Substitutions in a minibinder against a bacterial CheW-like domain

The binder covered a largely nonpolar surface of a bacterial CheW-like domain-containing protein, where a loop rich in valine, leucine and proline lay beside two short strands joined by an arginine- and glycine-containing turn. All complexes described here were modelled, and every binding outcome was predicted from those models rather than measured.

Target sequence: MVEETDTPEGNRETPEEEYATPDLRACTFSVGERVYSVDMEYLRGVAELTEVVPLPLSPAYVEGIAPLRGSAVPVVNLAVLKETPEEKAPERWLIVLEVEREFLGIAVNEMPDLSEDYKGEFIDVPEFFETYRVR

Starting binder, 86 residues: SLKNKKMDIKTKEDVKEALKEFIDSLPPDAAELFIKKLREGLTEEEEKKLAELPEETRFEIEANMYLVNWLLDQKDINDFLDKYLQ

Computed backbone of the complex, before any changes:
């Protein structure tokens, strides 16, 4: 069994050779019954989704915009976009993606996993931005 | 602003009314930056001045940029600004 850790300090200062941390290159998350993954390269962070301000007349897959440290991050509902039914959890997370200083967030019901391997449907983040960005 | 108001936005005129109200609520220096950003964009120095504004003000400016860019074209924006600045 391979155990992964992302704590900044190593446990009990064990030798690094014995407890090497894996290279985490995928951010994996679920929407409905489907699993998706994106490259960590584009992951700015994950934040608790507190408030979404509706954007009038936006496409149905755009929930609105969320404040993040003074920035306005568009919030995408991937369940709507992919037509995969999902009820919104009472507490949600925002997977914040960044391409060339532009932000786009994917709202998810559960905290995403970080892993060495891509799982589920791979989302090409630059292509996703080109297709679904809010102008 | 969009965050604190339950404005029913359904037309371009609704957007322009919301925009007028928002600009009126800004301090003069923030309003000037926002107006220039709408009409033609900002220089690097002006973007630095924008970045020095309080977080809530910066969020509202970006939020209104999304609203405007989604619902108005540049002609709509210029026509609005010409009337507003009279």
């Amino acid at each position: 069994m391979v155990e992964e850790t992302d704590t900044p300090e190593g446990n009990r200062e064990t030798p690094e050779e014995e407890y090497a941390t894996p290279d985490l290159r995928a951010c994996t998350f679920s929407v409905g019954e489907r699993v998706y993954s994106v490259d960590m390269e584009y992951l700015r962070g994950v934040a608790e989704l507190t408030e979404v301000v509706p954007l009038p007349l936006s496409p149905a897959y755009v929930e609105g915009i969320a404040p993040l440290r003074g920035s306005a991050v568009p919030v995408v509902n991937l369940a709507v976009l992919k037509e995969t039914p999902e009820e919104k959890a009472p507490e949600r997370w925002l997977i914040v993606l960044e391409v060339e200083r532009e932000f786009l967030g994917i709202a998810v019901n559960e905290m995403p996993d970080l892993s060495e391997d891509y799982k589920g449907e791979f989302i090409d983040v630059p292509e996703f931005f080109e297709t679904y960005r809010v102008r | 602003s969009l965050k604190n108001k339950k404005m029913d936005i359904k037309t371009k005129e609704d957007v322009k009314e919301a925009l007028k109200e928002f600009i009126d609520s800004l301090p003069p220096d923030a309003a000037e930056l926002f107006i220039k950003k709408l009409r033609e964009g900002l220089t690097e120095e002006e973007e630095k001045k924008l970045a020095e504004l309080p977080e809530e003000t910066r969020f509202e400016i970006e939020a209104n940029m999304y609203l405007v860019n989604w619902l108005l074209d540049q002609k709509d924006i210029n026509d609005f600004l010409d009337k507003y600045l009279q």

The binder's first helix and the following loop met the target loop around V53 and P56, while its fifth helix ran across the site from target R69 to P59. Each round made one substitution in the working design, the best binder up to that point, and was judged against it.

Round 1 made K6F in the first helix, where the lysine had no steady contact with the target. The result was a large predicted gain. The new ring rested on target V53 and P56, and binder K3 and M7 reached target P54. Covering this nonpolar loop probably outweighed the loss of the salt bridge from binder K3 to target E51. K6F entered the working design.

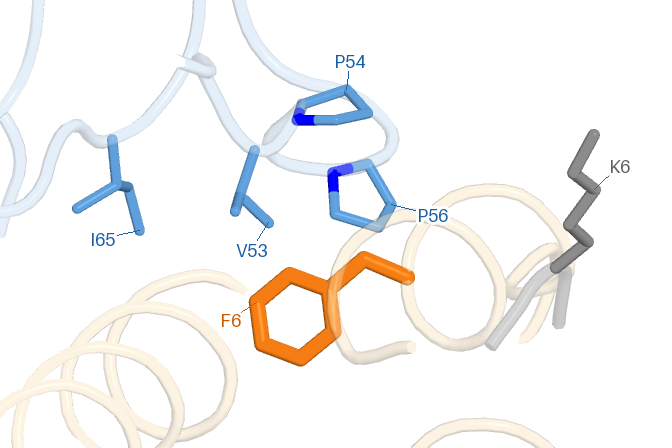
K6F near target V53, P54, P56 and I65, with the old binder laid onto the new pose, the old side chain gray, the new one orange and target residues blue. Dashes in these pictures mark polar contacts in a single prediction; some don't hold up in repeat predictions, and the text doesn't count them.

Round 2 tried F59I in the fifth helix. The phenylalanine lay against target V53, I65, A66, P67 and A72, and its backbone hydrogen-bonded to that of target G70. The variant scored far below the working design. Isoleucine touched only target P67, G70 and S71 and lacked the hydrogen bond, suggesting that a shorter, branched side chain could not fill the ring's place.

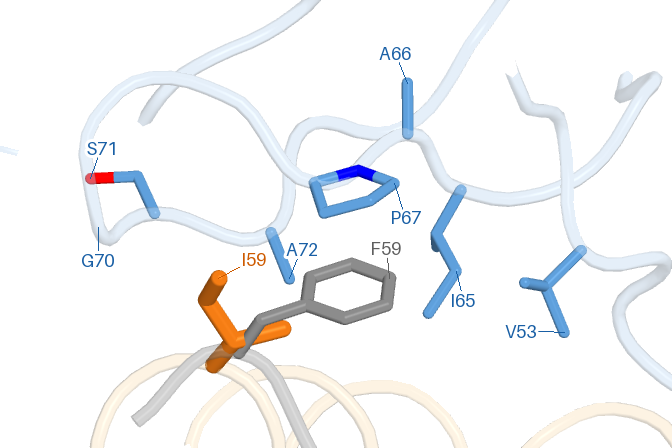
F59I with target V53, I65, A66, P67, G70, S71 and A72.

Round 3, L71R, replaced a fifth-helix leucine that leaned on target L57. The modelled interaction became much weaker. Arginine still reached L57, so the likely cost was chemical: a charged group is a poor partner for a leucine side chain.

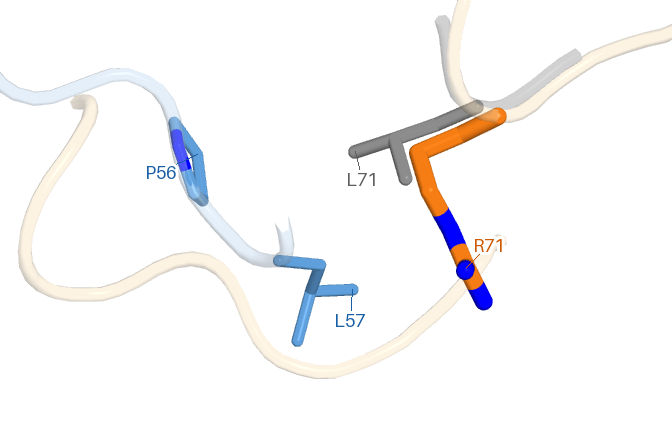
L71R beside target P56 and L57.

In round 4, E62F changed a fifth-helix glutamate that touched target S71 and hydrogen-bonded to the backbone of target A72. It ranked lower. The ring lay against target G70 and S71 but could not supply that bond, and the backbone bond between binder F59 and target G70 also disappeared. Nonpolar contact apparently did not make up for them.

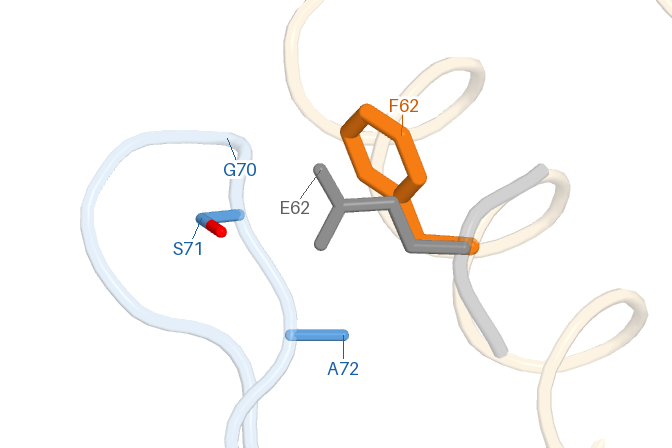
E62F with target G70, S71 and A72.

Round 5 introduced L2V in the first helix, where leucine rested on target V53. This brought a predicted loss. Valine only grazed V53, and binder M7 lost touch with target P54. The shorter side chain probably lacked the reach to cover this part of the loop.

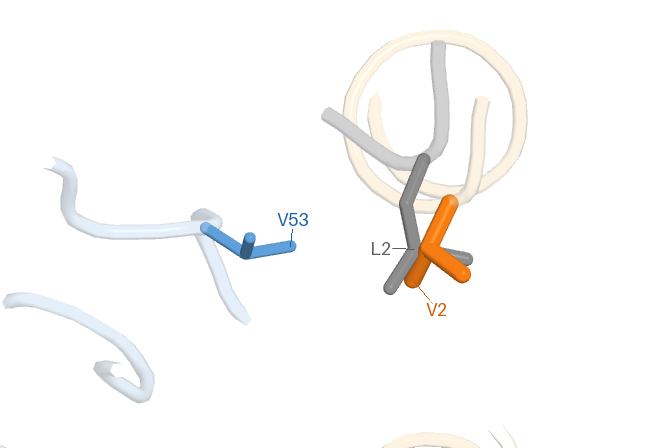
L2V next to target V53.

Round 6 tested K10Y in the loop after the first helix, at a lysine that only brushed target L57. The variant scored below the working design. Tyrosine made equally little contact with L57, and the contacts did not explain the result.

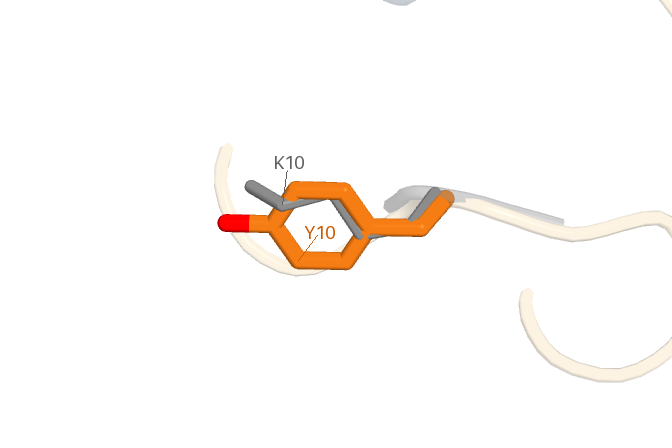
K10Y, with no target residue near enough to be drawn.

Round 7, F59Q, put a polar amide in place of the ring that sat among target V53, I65, A66, P67 and A72. It ranked far lower, and the binder could not be placed on the target with confidence. Glutamine was presumably ill suited to so nonpolar a patch.

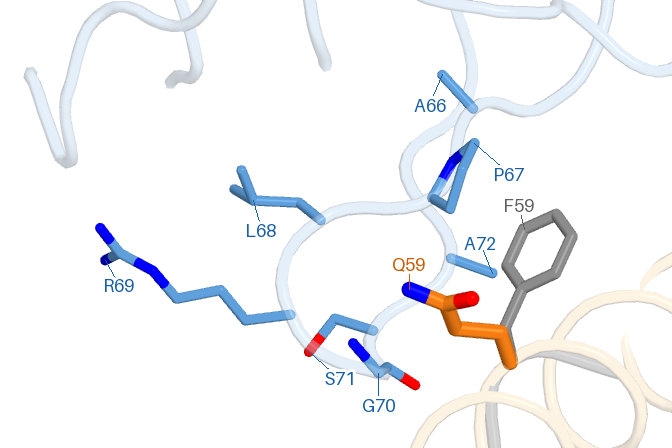
F59Q laid onto the earlier design's pose, with target residues A66 through A72.

Round 8 made L2M, again at the leucine touching target V53. The modelled interaction was essentially unchanged, and the working design kept leucine. Methionine maintained the contact with V53, which fitted the idea that this position needed a nonpolar side chain longer than valine.

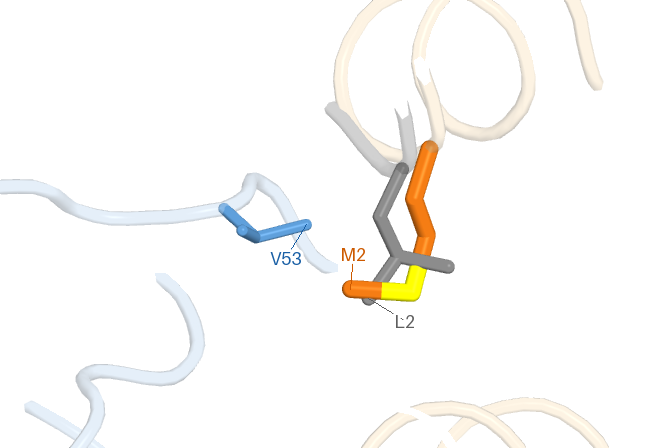
L2M next to target V53.

In round 9, E62V replaced the glutamate that met target S71 and the A72 backbone. A large predicted loss followed. Valine touched A72 without a hydrogen bond, and binder E55 and R58 both lost contacts with target R69. The missing bond was a likely cause, perhaps compounded by valine's poor fit in helices.

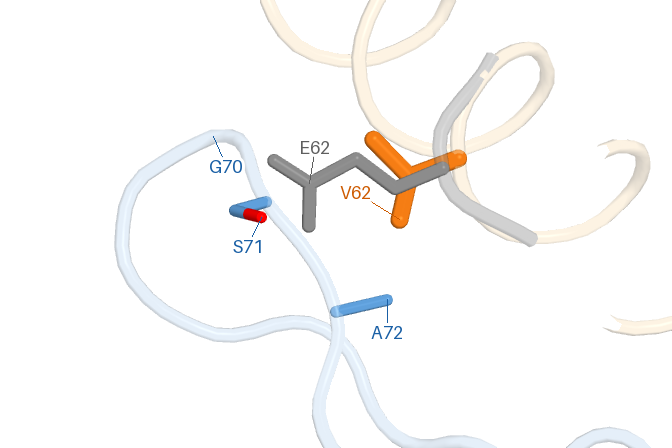
E62V with target G70, S71 and A72.

Round 10 tried F59K, exchanging the ring that covered target V53 and the neighbouring strands for a flexible, charged chain. The variant was far inferior by the score, and no reliable arrangement of the complex emerged. Burying a charge against these nonpolar residues would probably have been costly, on top of losing the ring.

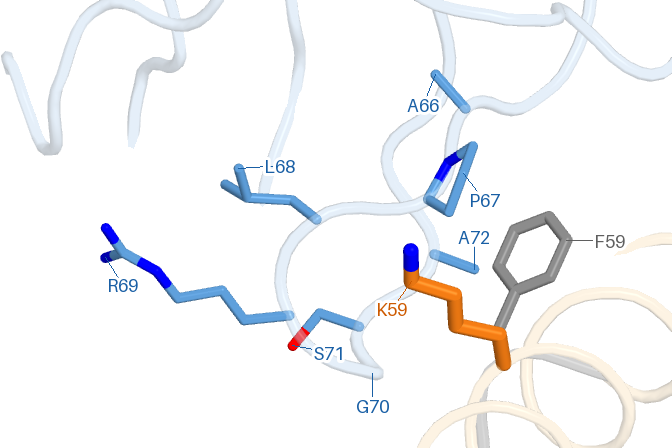
F59K laid onto the earlier design's pose, with target residues A66 through A72.

Round 11, L67Y, altered a fifth-helix leucine in contact with target L55 and P56. It scored far below the working design. Tyrosine kept both contacts and added a hydrogen bond to the backbone of target P54, while binder M7 lost its contact with P54. The larger side chain may have crowded the place where both binder helices met the loop.

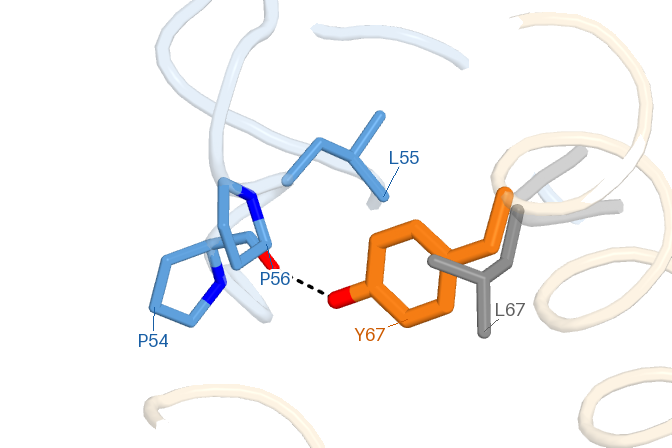
L67Y with target P54, L55 and P56.

Round 12 made F59S, removing the ring that spanned target V53, I65, A66, P67 and A72. The modelled interaction grew much weaker. Serine touched target P67 and G70 and hydrogen-bonded to the backbone at R69 and G70, but the binder shifted, and its L2, K3 and F6 lost contacts with the target loop. The ring therefore seemed to help seat the whole binder.

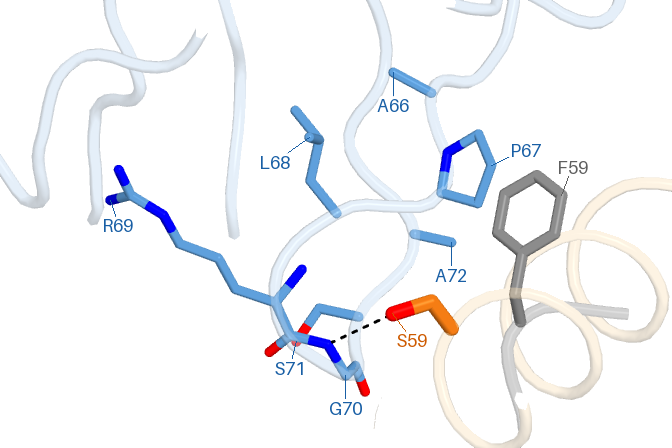
F59S with target residues A66 through A72.

In round 13, E55I changed a fifth-helix glutamate lying against target R69 and G70. The variant ranked lower. Isoleucine touched the same residues, but binder R58 lost its hydrogen bond to the target R69 backbone. A negative charge probably suited the neighbourhood of that arginine, although no salt bridge had been seen.

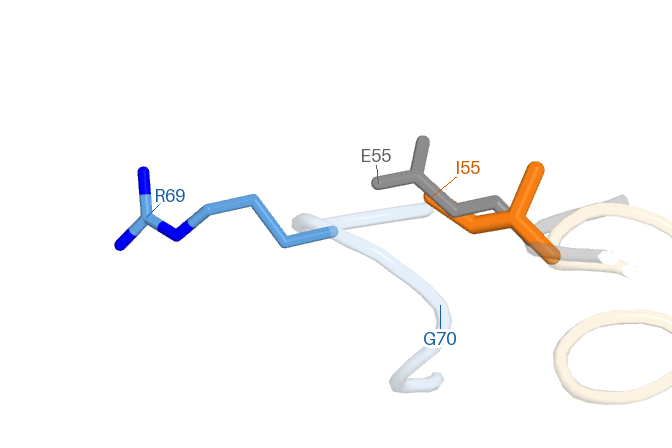
E55I beside target R69 and G70.

Round 14 tested E62T at the glutamate that touched target S71 and bonded to the A72 backbone. The outcome was a predicted loss. Threonine touched A72 without forming the bond, and binder A63 gained contact with target I65. The loss was smaller than with the similarly shaped valine, perhaps because a hydroxyl was better tolerated beside the target's polar backbone.

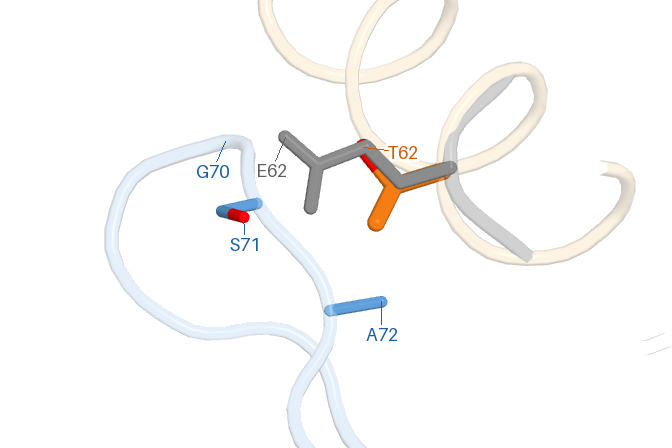
E62T with target G70, S71 and A72.

Round 15 introduced W70Q in the fifth helix. The tryptophan lay on target L55, S58 and P59 and made hydrogen bonds with the target backbone at P56, L57 and R135. The variant scored above the working design. Glutamine touched only L55, but binder Y66 gained contacts with target L55 and R135, and binder N69 bonded to the R135 backbone, while binder L67 let go of L55. Removing the bulky ring may have let its neighbours settle against the end of the target chain. W70Q was carried forward.

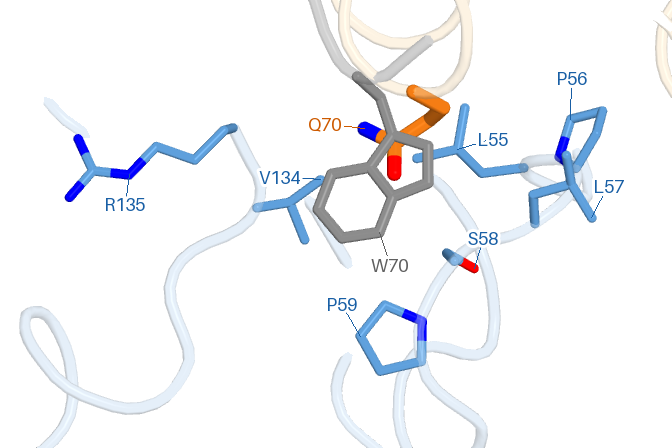
W70Q with target L55 through P59, V134 and R135.

Round 16 made P28K in the third helix, at a proline with no lasting target contact. The variant ranked about level with the working design and was not kept. Lysine did not engage the target either, which probably explained the lack of effect.

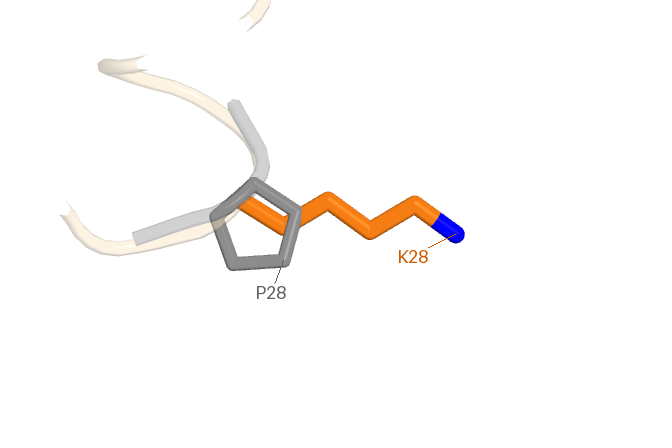
P28K, with no target residue near enough to be drawn.

The best design overall carried K6F/W70Q. It scored far above the starting binder, and its interface was predicted with confidence.

Final binder: SLKNKFMDIKTKEDVKEALKEFIDSLPPDAAELFIKKLREGLTEEEEKKLAELPEETRFEIEANMYLVNQLLDQKDINDFLDKYLQ

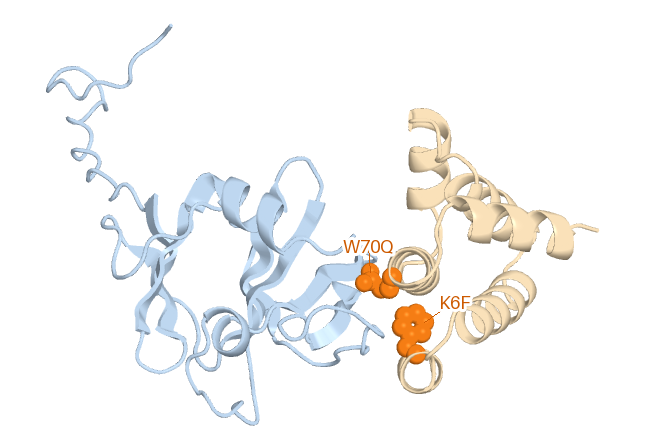
The whole final complex, with the target pale blue, the binder pale orange and the K6F/W70Q side chains as orange spheres.

The predictions favored a binder that covered the target loop from V53 to L57 with nonpolar side chains: phenylalanine at binder position 6, leucine or methionine at 2, and leucine at 67 and 71. Over the target strands they favored phenylalanine at binder position 59, where every replacement tried brought a large predicted loss. Binder Y66 also contacted the strands and the end of the target chain, though it was never varied. Along target R69 to A72, the preference was for glutamate at binder positions 55 and 62, the latter hydrogen-bonding to the target backbone. At binder position 70, glutamine was favored over tryptophan.

The predictions argued against positive charge at binder positions 59 and 71, smaller side chains at 59, valine at 2, tyrosine at 10 or 67, and nonpolar replacements for the two glutamates. New hydrogen bonds did not by themselves make the modelled interaction stronger: F59S and L67Y both formed them and ranked far lower.